Side-chain swaps in an antibody designed against a DUF1905 protein

The starting design was an antibody Fv modelled with loops from both chains set against a DUF1905 domain-containing protein from the Terrabacteria group. All structures and outcomes described here were computed, and none was measured in the laboratory.

Target sequence: MQLVVEGEIFYWRGPAPWHFVAVPPAEAAEIHAVAGAVTYGWGMIPASVHLDRDGATTTWTTSLWPKDGTFIVPIKKAVQDSHELDVGDVLTLRLDIGG

Starting design: VH: QVQLVQSGAEVKKPGASVKVSCKASGYTSTYYSDNWVRQAPRQGLEWMGMINPQYGVIRYAQKFKDRVTMTRDTSTSTVYMELSSLRSEDTAVYYCARADADRVFGALVYWGQGTLVTVSS VL: DIVMTQTPLSLSVTPGQPASISCRSSESPEFDPDFQSLYWYLHKPGQPPQLLIYLALVRASGVPDRFSGSGSGTDFTLKISRVEAEDVGVYYCMQPAPGSMTFGGGTKVEIK

The predicted pose of the binder on its target:
């Protein structure tokens, strides 16, 4: 399953990387519909994330974390550094969620 | 605050089954899993399996997959673990434990008080 | 299954002295290379286990700052900067990798 997610980077002091993008409600509903087939049993969803920014595509693997009825996308420290990302920056992310 | 209360101690004969209950109260999170972990005398902790009622996911440890069944009753906020074909090595304290995926990413944060199951001739 | 090996099997520590417990996994706990899914529990006699450290590094709520976790890859450490009487018990590392959760064999900590 492929989704396009747009959102503002926000800070959440949980475990690292502390920077996340929230999945909007429509896309979250699509993820919930397949979650039982792809989750490890804790509600976390494995995903490949693609960011096109500053003339480059940056790809990383992560897990989508369930939070507040939706999912949040971790923005790894290396990705933050490569694109000088900070809280408030708006990202458009392509998510690839395997079944 | 979340509390997990387990059913009482049981004495069983070899070949029988045991069903342990674990009732949750004070919990409102949407994303959690209930896990069963046991400890035999003078041994370490051993994970048996989990159930996530929101997604209908059940996973059993390979060692137990042929003898364990985990079920739930959402109307009473209760999960059950049933272990069949009991042997003396199944004598242990059985814990239910809840992982809250929202905050601790699979860590077992809330634990029941434990249920002693004794299997003897 | 990922095998978790703890050393030492037991520690006898003078009160106020540090303690260090090692956990080695047969392969890296996975989901993401930046998230080490490695957890530490303390099991005191007569009580259920309690979570101390999650994601290798983060203290659980209410856990004193004398406990710290470190490590990555396959090698992880729990340190207690000053052991106190209430720290007596068996310490377990745990990983929740896909399809199975496994605990280390435990490290008994006692006061001498």
């Amino acid at each position: 399953m492929q989704l396009v997610v747009e959102g503002e980077i926000f800070y959440w002091r949980g475990p690292a990387p502390w920077h996340f993008v929230a999945v909007p409600p429509a896309e979250a509903a699509e993820i919930h519909a397949v979650a039982g087939a792809v989750t490890y049993g804790w509600g976390m969803i494995p995903a490949s994330v693609h960011l096109d920014r500053d003339g480059a595509t940056t790809t990383w693997t992560t897990s989508l974390w369930p939070k507040d009825g939706t999912f949040i996308v971790p923005i790894k420290k290396a990705v933050q550094d490569s694109h000088e990302l900070d809280v408030g920056d708006v990202l458009t992310l392509r998510l690839d969620i395997g079944g | 605050q979340v509390q997990l209360v387990q059913s009482g101690a049981e004495v069983k004969k070899p070949g029988a089954s045991v069903k342990v209950s674990c009732k949750a109260s004070g919990y409102t999170s949407t994303y959690y899993s209930d896990n069963w972990v046991r400890q035999a005398p003078r041994q370490g902790l051993e994970w048996m399996g989990m159930i996530n009622p929101q997604y209908g996911v059940i996973r059993y440890a390979q060692k137990f997959k042929d003898r364990v069944t985990m079920t739930r009753d959402t109307s009473t906020s209760t999960v059950y673990m049933e272990l069949s074909s009991l042997r003396s090595e199944d004598t242990a304290v059985y814990y239910c434990a809840r992982a809250d995926a929202d905050r601790v990413f699979g860590a077992l944060v809330y634990w029941g008080q434990g249920t002693l199951v004794t299997v003897s001739s | 299954d990922i095998v978790m090996t703890q050393t030492p099997l037991s520690l006898s520590v003078t009160p106020g002295q540090p303690a260090s417990i090692s956990c080695r996994s047969s392969e890296s706990p996975e989901f993401d290379p930046d998230f080490q899914s490695l957890y530490w529990y303390l099991h005191k006699p007569g009580q259920p286990p309690q979570l101390l450290i999650y994601l290798a590094l983060v203290r659980a709520s209410g856990v004193p700052d004398r406990f710290s976790g470190s490590g990555s890859g396959t090698d992880f450490t729990l340190k207690i900067s000053r052991v106190e009487a209430e720290d007596v018990g068996v310490y377990y590392c745990m990983q929740p990798a896909p399809g199975s959760m496994t605990f280390g064999g435990g490290t008994k900590v006692e006061i001498k």

Binder residues carry H: for the heavy chain or L: for the light chain, and residues without a prefix belong to the target. Numbering runs sequentially along each chain and follows no antibody scheme.

On the heavy side, H:Tyr31 and H:Tyr55 both hydrogen-bonded to the target's helical His32. H:Met50 and H:Asn52 met the loop at Gly41, while H:Phe105 lay against Trp12, Met44 and Trp65. The target's Trp42 sat between the chains, touched by H:Ala101, L:Phe31 and L:Pro96. Farther along the light chain's side, L:Phe35 rested on Trp65 and Pro74, and CDR-L2 leaned on Pro15.

Trial 1 made the swap H:A101M in CDR-H3, and the design was predicted to bind better. Alanine had reached only Trp42, whereas methionine kept that contact and extended to Met44 and Pro66. Its long, flexible side chain probably covered nonpolar surface that a methyl group could not. Elsewhere, H:Tyr31 gained Gly69 and H:Val57 lost Gly36. The swap was carried forward.

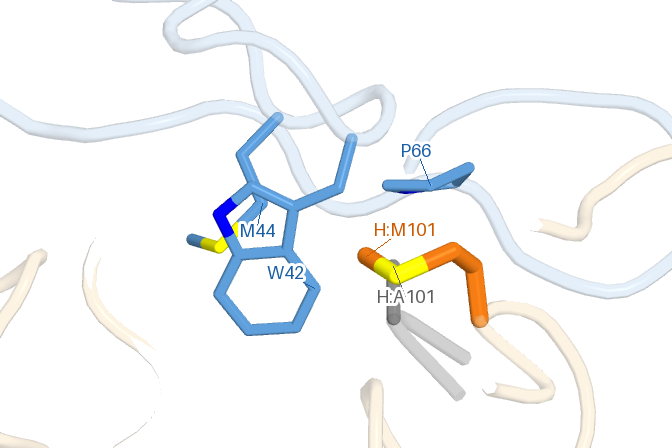
H:A101M beside Trp42, Met44 and Pro66, with the old side chain in gray, the new one in orange and the target's residues in blue. Throughout, dashed lines are the polar contacts of just the one model drawn; the discussion ignores those that don't recur across predictions.

Trial 2 introduced H:Y55N in CDR-H2, and predicted affinity fell. The tyrosine had hydrogen-bonded to His32 and lain across Ala35 and Gly36, but the asparagine variant could not be placed reliably on the target. Small helix residues leave a flat surface suited to a ring, which asparagine was probably too short to cover. Tyrosine stayed.

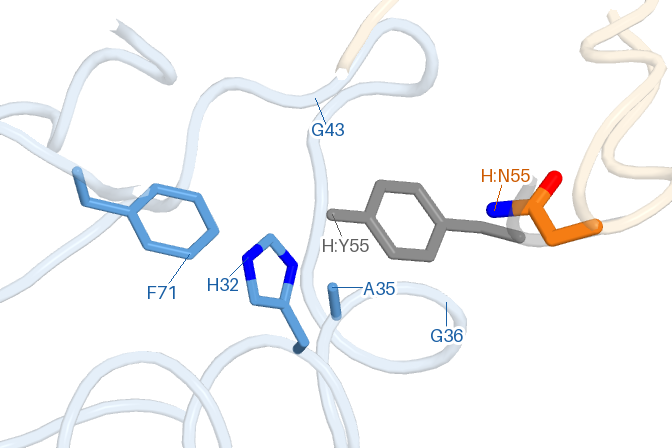
H:Y55N laid onto the earlier design's pose, with His32, Ala35, Gly36, Gly43 and Phe71.

Trial 3, L:L55D in CDR-L2, gave a predicted loss. In the best design so far, the leucine only grazed Trp12 and Trp65, yet with aspartate the binding arrangement became uncertain. Such light contacts explain little, although a charge beside these aromatic rings may have been costly to strip of water. The swap was dropped.

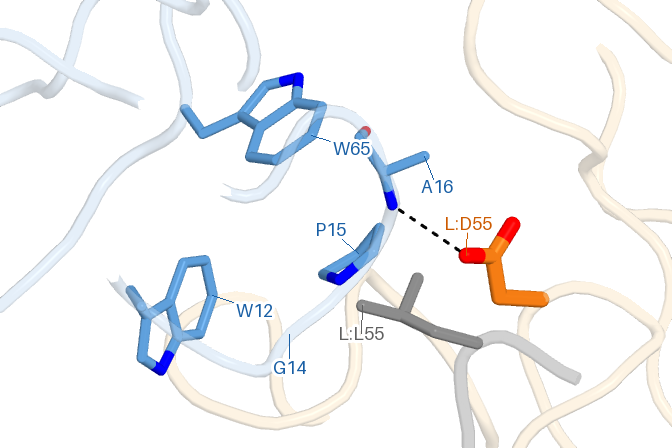
L:L55D with Trp12, Gly14, Pro15, Ala16 and Trp65.

In trial 4, H:F105S in CDR-H3 was predicted to diminish binding. Phenylalanine had nestled against Trp12, Trp65 and Lys67, and no dependable complex emerged with serine. A small hydroxyl side chain presumably could not replace the broad nonpolar face offered to the tryptophans. Phenylalanine was retained.

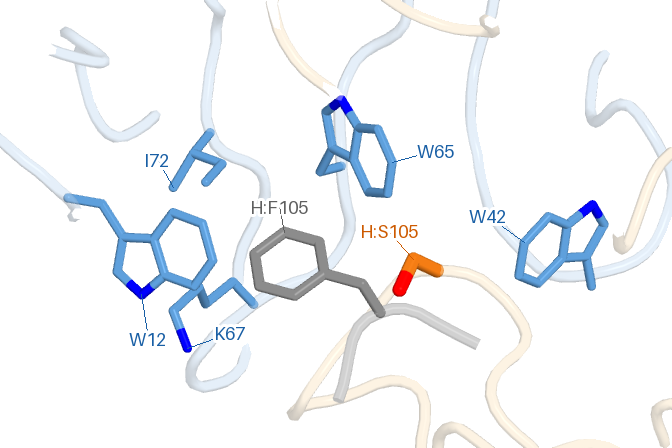
H:F105S superimposed on the earlier design's pose, among Trp12, Trp42, Trp65, Lys67 and Ile72.

Trial 5 placed H:G106P in the same loop, and predicted affinity was about unchanged. Glycine had just brushed Trp42, and proline sat more fully against it. However, H:Met101 lost Pro66 and H:Phe105 lost Trp65, so the stiffer loop may have traded contact in one place for contact in another. The swap was not kept.

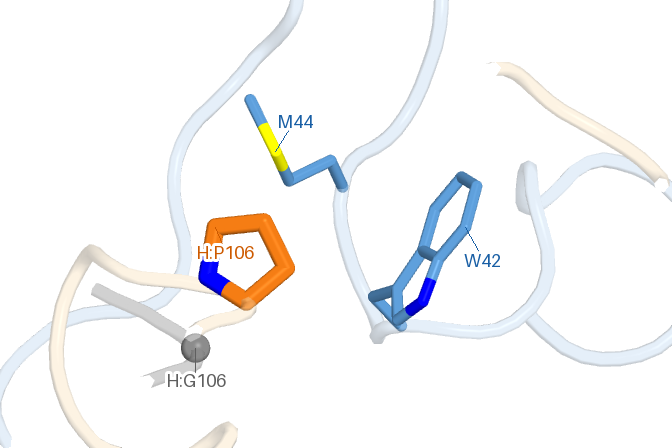
H:G106P next to Trp42 and Met44.

Trial 6 tested L:P98V in CDR-L3 and came out roughly level by the score. Proline had touched Tyr40 and Trp42, while valine touched only Tyr40. Meanwhile H:Arg59 gained a hydrogen bond to the Tyr40 backbone, and H:Asp102 no longer sat close to the like-charged Asp68. These shifts may have balanced out, and proline remained.

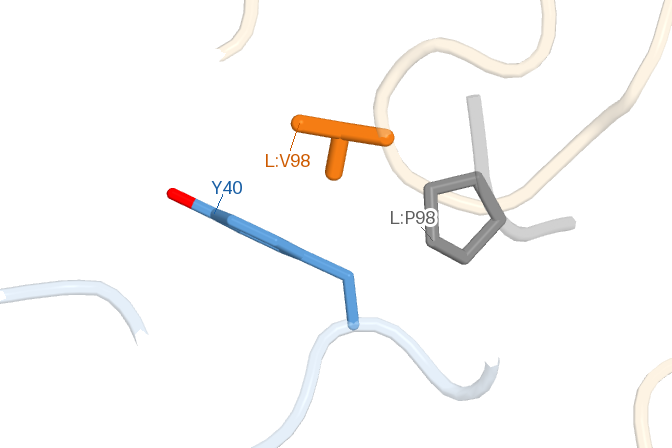
L:P98V beside Tyr40, with the old binder laid onto the new pose.

Trial 7 combined H:Y55F with H:D102S, and the pair was predicted to bind worse. The first swap removed the hydroxyl suited to bonding with His32. The second replaced a CDR-H3 aspartate that lay against Lys67, bonded to it through its own backbone, and bonded to the backbone of Asp68 despite their like charges. The variant had no trustworthy placement, and this trial could not divide the blame. Neither swap was adopted.

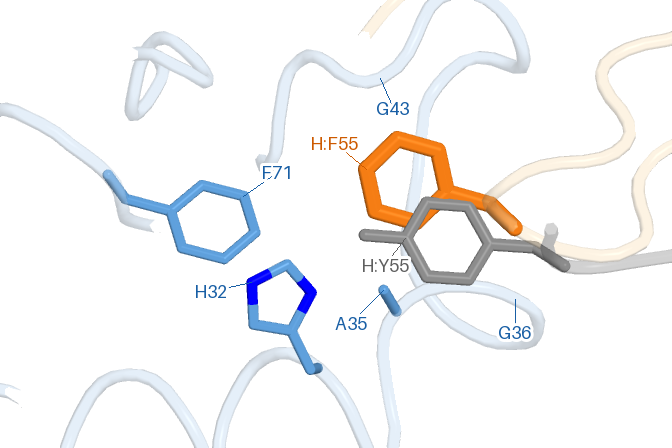
H:Y55F with His32, Ala35, Gly36, Gly43 and Phe71.

Trial 8, L:D34E in CDR-L1, left predicted binding much the same. Aspartate had skimmed Trp18, Lys76 and Lys77, and the longer glutamate settled against Lys76. A salt bridge also appeared between H:Asp102 and Lys67. Either acid offered a negative charge near the lysines, which may be why length mattered little. Aspartate stayed.

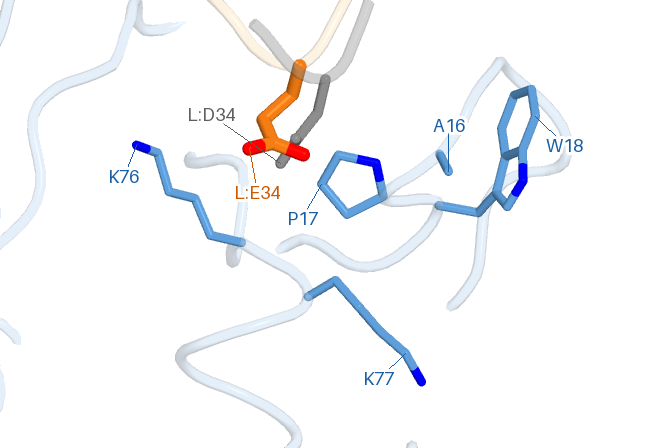
L:D34E near Ala16, Pro17, Trp18, Lys76 and Lys77.

Trial 9 tried H:Y55T, which was inferior by the score. With threonine in place of the tyrosine that spanned His32, Ala35 and Gly36, the antibody found no convincing position. Threonine also has a hydroxyl, but holds it close to the backbone. Together with the asparagine result, this suggested that polarity could not substitute for the ring's reach and surface. The swap was set aside.

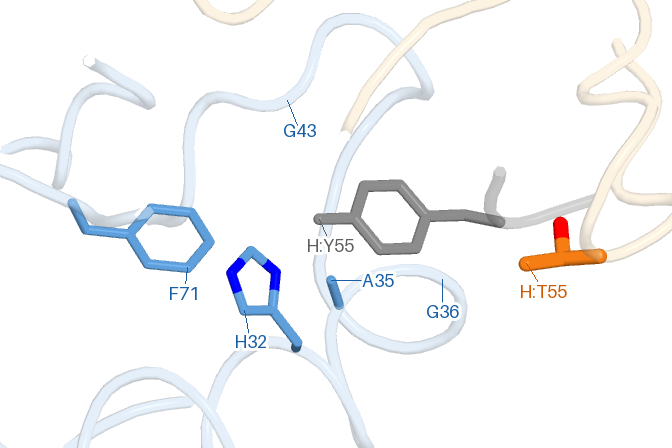
H:Y55T alongside His32, Ala35, Gly36, Gly43 and Phe71.

In trial 10, L:F35I in CDR-L1 was predicted to boost binding. Isoleucine touched the same residues as phenylalanine: Trp18, Phe20, Trp65 and Pro74. Nearby, L:Phe31 gained a backbone-to-backbone hydrogen bond with Ser63, and L:Asp32 came against Pro74. The smaller, branched side chain may have satisfied the hydrophobic patch while letting the loop settle closer to the target's strands. This swap joined H:A101M in the best design so far.

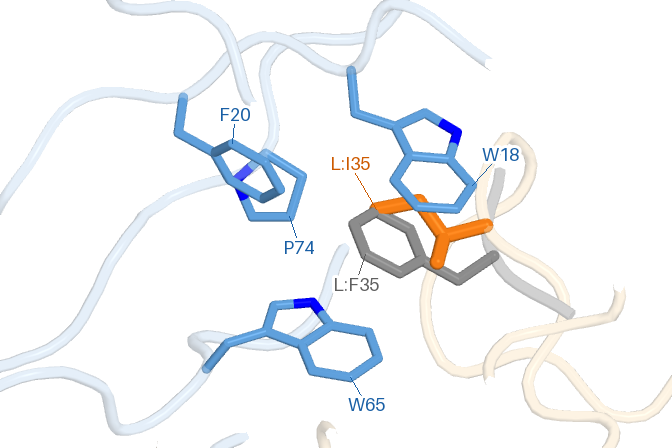
L:F35I among Trp18, Phe20, Trp65 and Pro74.

Trial 11 made H:D102S alone, with a predicted loss. Aspartate had hydrogen-bonded through its backbone to Lys67 and had also bonded to the Asp68 backbone. Serine made only glancing contact with Trp12, Pro66, Lys67 and Asp68, and the backbone bond from L:Asp34 to Trp18 disappeared too. The aspartate seemed to help anchor CDR-H3, and it was kept. Its removal could also account for trial 7, leaving the effect of H:Y55F unresolved.

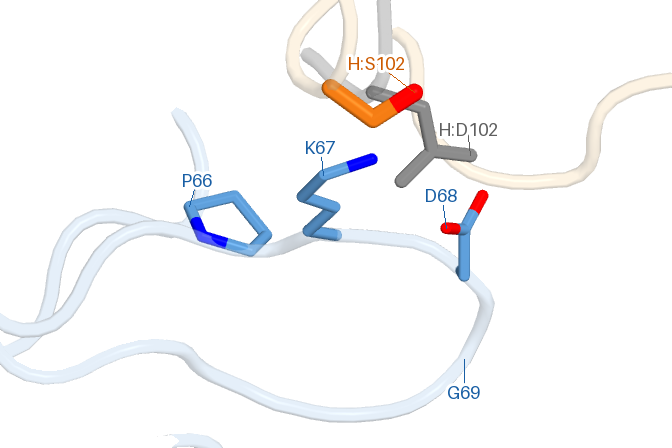
H:D102S beside Pro66, Lys67, Asp68 and Gly69.

Trial 12 put H:Y31H into CDR-H1, and predicted affinity fell. Tyrosine had contacted His32, Pro66 and Gly69, with hydrogen bonds to His32 and the Gly69 backbone. Histidine kept only Pro66. H:Met101 also lost Met44 and Pro66, and H:Asp102 lost its backbone bond to Lys67, although H:Phe105 gained Met44 and L:Leu55 gained Pro15. The smaller, more polar ring probably spanned this site less well, and the swap was discarded.

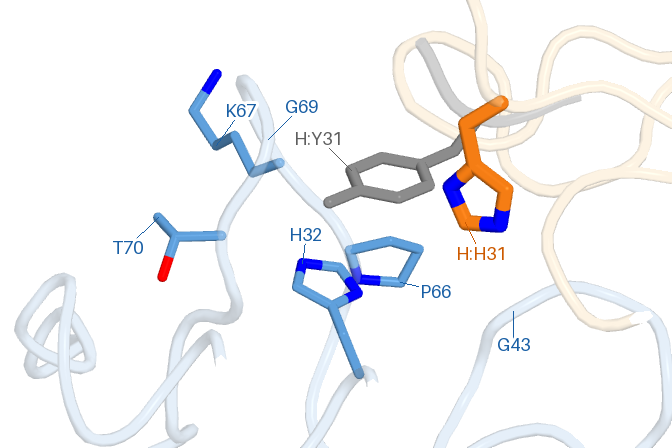
H:Y31H with His32, Gly43, Pro66, Lys67, Gly69 and Thr70.

Trial 13, L:L55W, was predicted to bind far worse. Leucine by now rested on Trp18 and Trp65, whereas tryptophan scarcely reached Trp12 and Trp65. H:Phe105 gained Met44, but H:Tyr31 lost Pro66, H:Tyr55 lost Gly43, and H:Asn52 lost its bond to the Gly41 backbone. The bulky ring may have shifted the whole antibody. With aspartate also disfavored, a medium-sized nonpolar residue seemed to fit here, and leucine stayed.

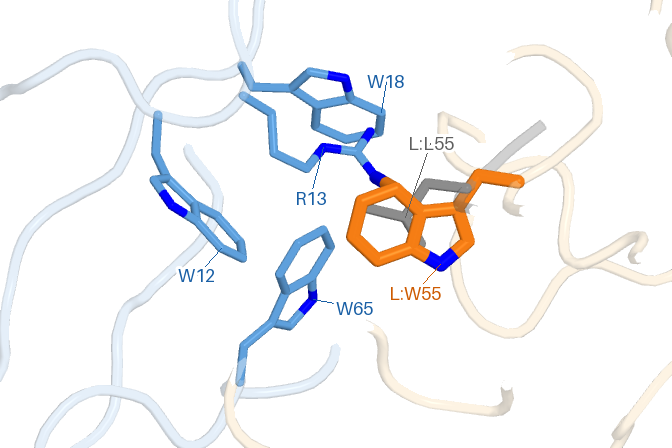
L:L55W near Trp12, Arg13, Trp18 and Trp65.

Trial 14 paired H:Y55R with L:P33G and produced a large predicted loss. The tyrosine had bonded to His32 and covered Ala35, Gly36 and Gly43, while the CDR-L1 proline had only brushed Thr61. The new complex was too uncertain to interpret. Arginine may have suited the flat patch poorly, and glycine may have loosened its loop, but neither effect was isolated. Both swaps were dropped.

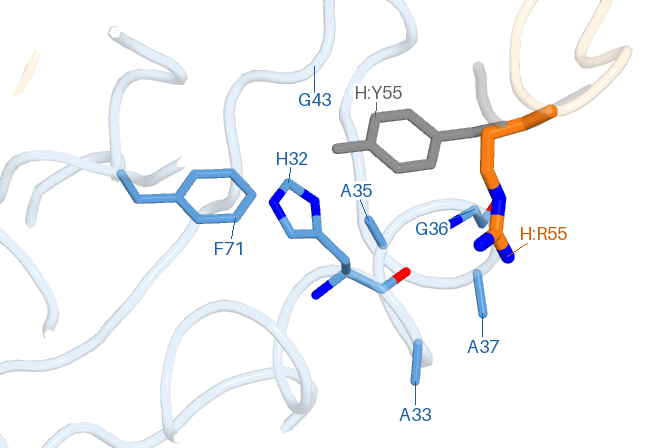
H:Y55R laid onto the earlier design's pose, with target residues including His32, Ala35, Gly36 and Gly43.

In trial 15, H:M50Y in CDR-H2 was far inferior by the score. Tyrosine preserved methionine's contacts with Gly41 and Trp42 and added a hydrogen bond to the Tyr40 backbone, so the contacts did not explain the result. One possibility is that a rigid ring crowded a space to which methionine could adapt. Methionine was retained.

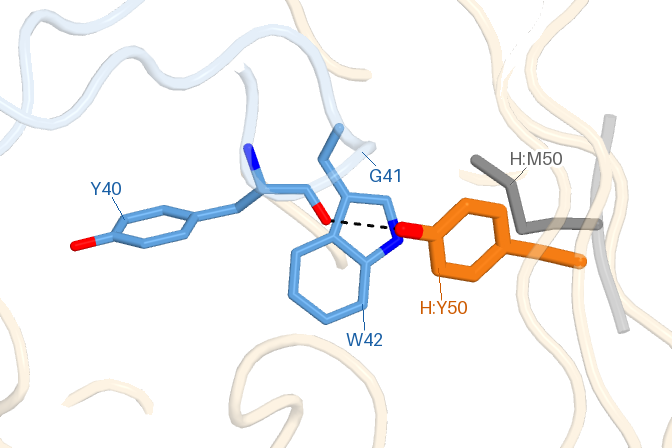
H:M50Y against Tyr40, Gly41 and Trp42.

Trial 16 tested H:Y31F, and predicted affinity held about steady. Phenylalanine gave up the hydrogen bonds to His32 and Gly69 but still lay against both, as well as Pro66. H:Thr30 gained Gly69 and H:Met101 gained Trp65, while H:Tyr55 lost Gly43. Set beside the histidine result, this suggested that the six-membered ring mattered more than its hydroxyl. The best design so far kept tyrosine.

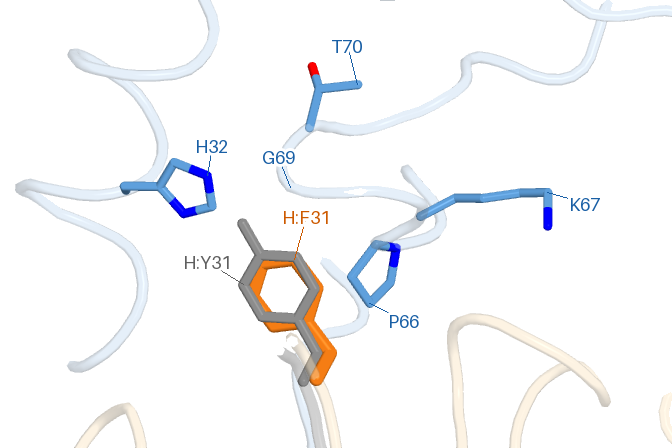
H:Y31F with His32, Pro66, Lys67, Gly69 and Thr70.

Trial 17 combined H:S33T in CDR-H1 with L:P96L in CDR-L3, and predicted affinity rose sharply. Serine had hardly reached Trp42, whereas threonine pressed against it, and leucine maintained proline's contact with the same residue. L:Ala97 gained a backbone hydrogen bond to Trp42, H:Asp102 formed a salt bridge with Lys67, and H:Phe105 reached Ile72. H:Met101 lost Pro66 and L:Leu55 lost Trp65. Extra nonpolar bulk may have enclosed Trp42 more snugly, though neither swap could be credited alone. Both were carried forward.

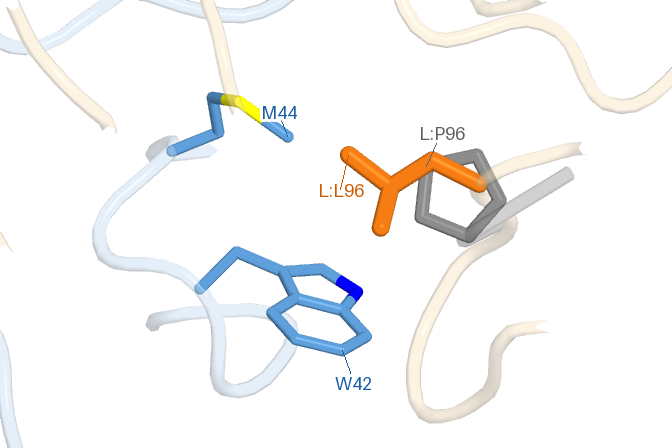
L:P96L beside Trp42 and Met44.

The best design overall carried H:S33T, H:A101M, L:F35I and L:P96L. It was predicted to bind far better than the start, and its interface was modelled with confidence.

Final design: VH: QVQLVQSGAEVKKPGASVKVSCKASGYTSTYYTDNWVRQAPRQGLEWMGMINPQYGVIRYAQKFKDRVTMTRDTSTSTVYMELSSLRSEDTAVYYCARADMDRVFGALVYWGQGTLVTVSS VL: DIVMTQTPLSLSVTPGQPASISCRSSESPEFDPDIQSLYWYLHKPGQPPQLLIYLALVRASGVPDRFSGSGSGTDFTLKISRVEAEDVGVYYCMQLAPGSMTFGGGTKVEIK

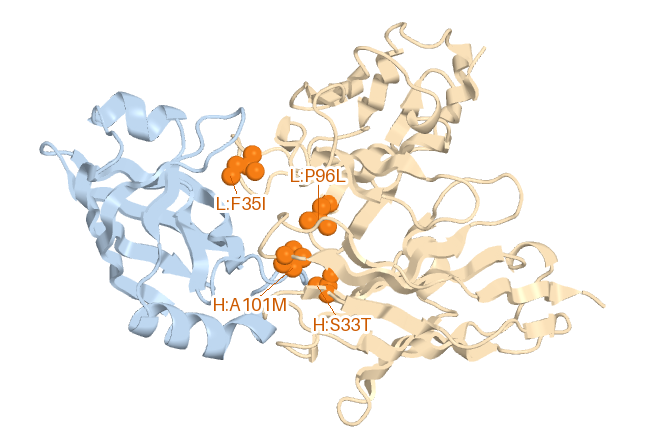
The whole final complex, with the target in pale blue, the binder in pale orange and the side chains that differ from the start as orange spheres.

Against this target, the predictions favor surrounding Trp42 from both chains with side chains of moderate size: methionine at H:50 and H:101, and threonine at H:33 together with leucine at L:96. On the hydrophobic patch formed by Trp18, Phe20, Trp65 and Pro74, they prefer isoleucine to phenylalanine at L:35, with leucine nearby at L:55. They favor aromatic rings elsewhere: tyrosine at H:55 over the helix bearing His32, tyrosine or phenylalanine at H:31, and phenylalanine at H:105 against Trp12 and Trp65. Aspartate at H:102 supplies a polar anchor at Lys67 and the Asp68 backbone.

The predictions argue against smaller polar residues at those aromatic positions, serine at H:102, a negative charge or tryptophan at L:55, and tyrosine at H:50. The swaps tried at H:106, L:34 and L:98 made little difference. Overall, they favor nonpolar side chains sized to each patch, and give no reason to accept extra bulk merely for an added hydrogen bond.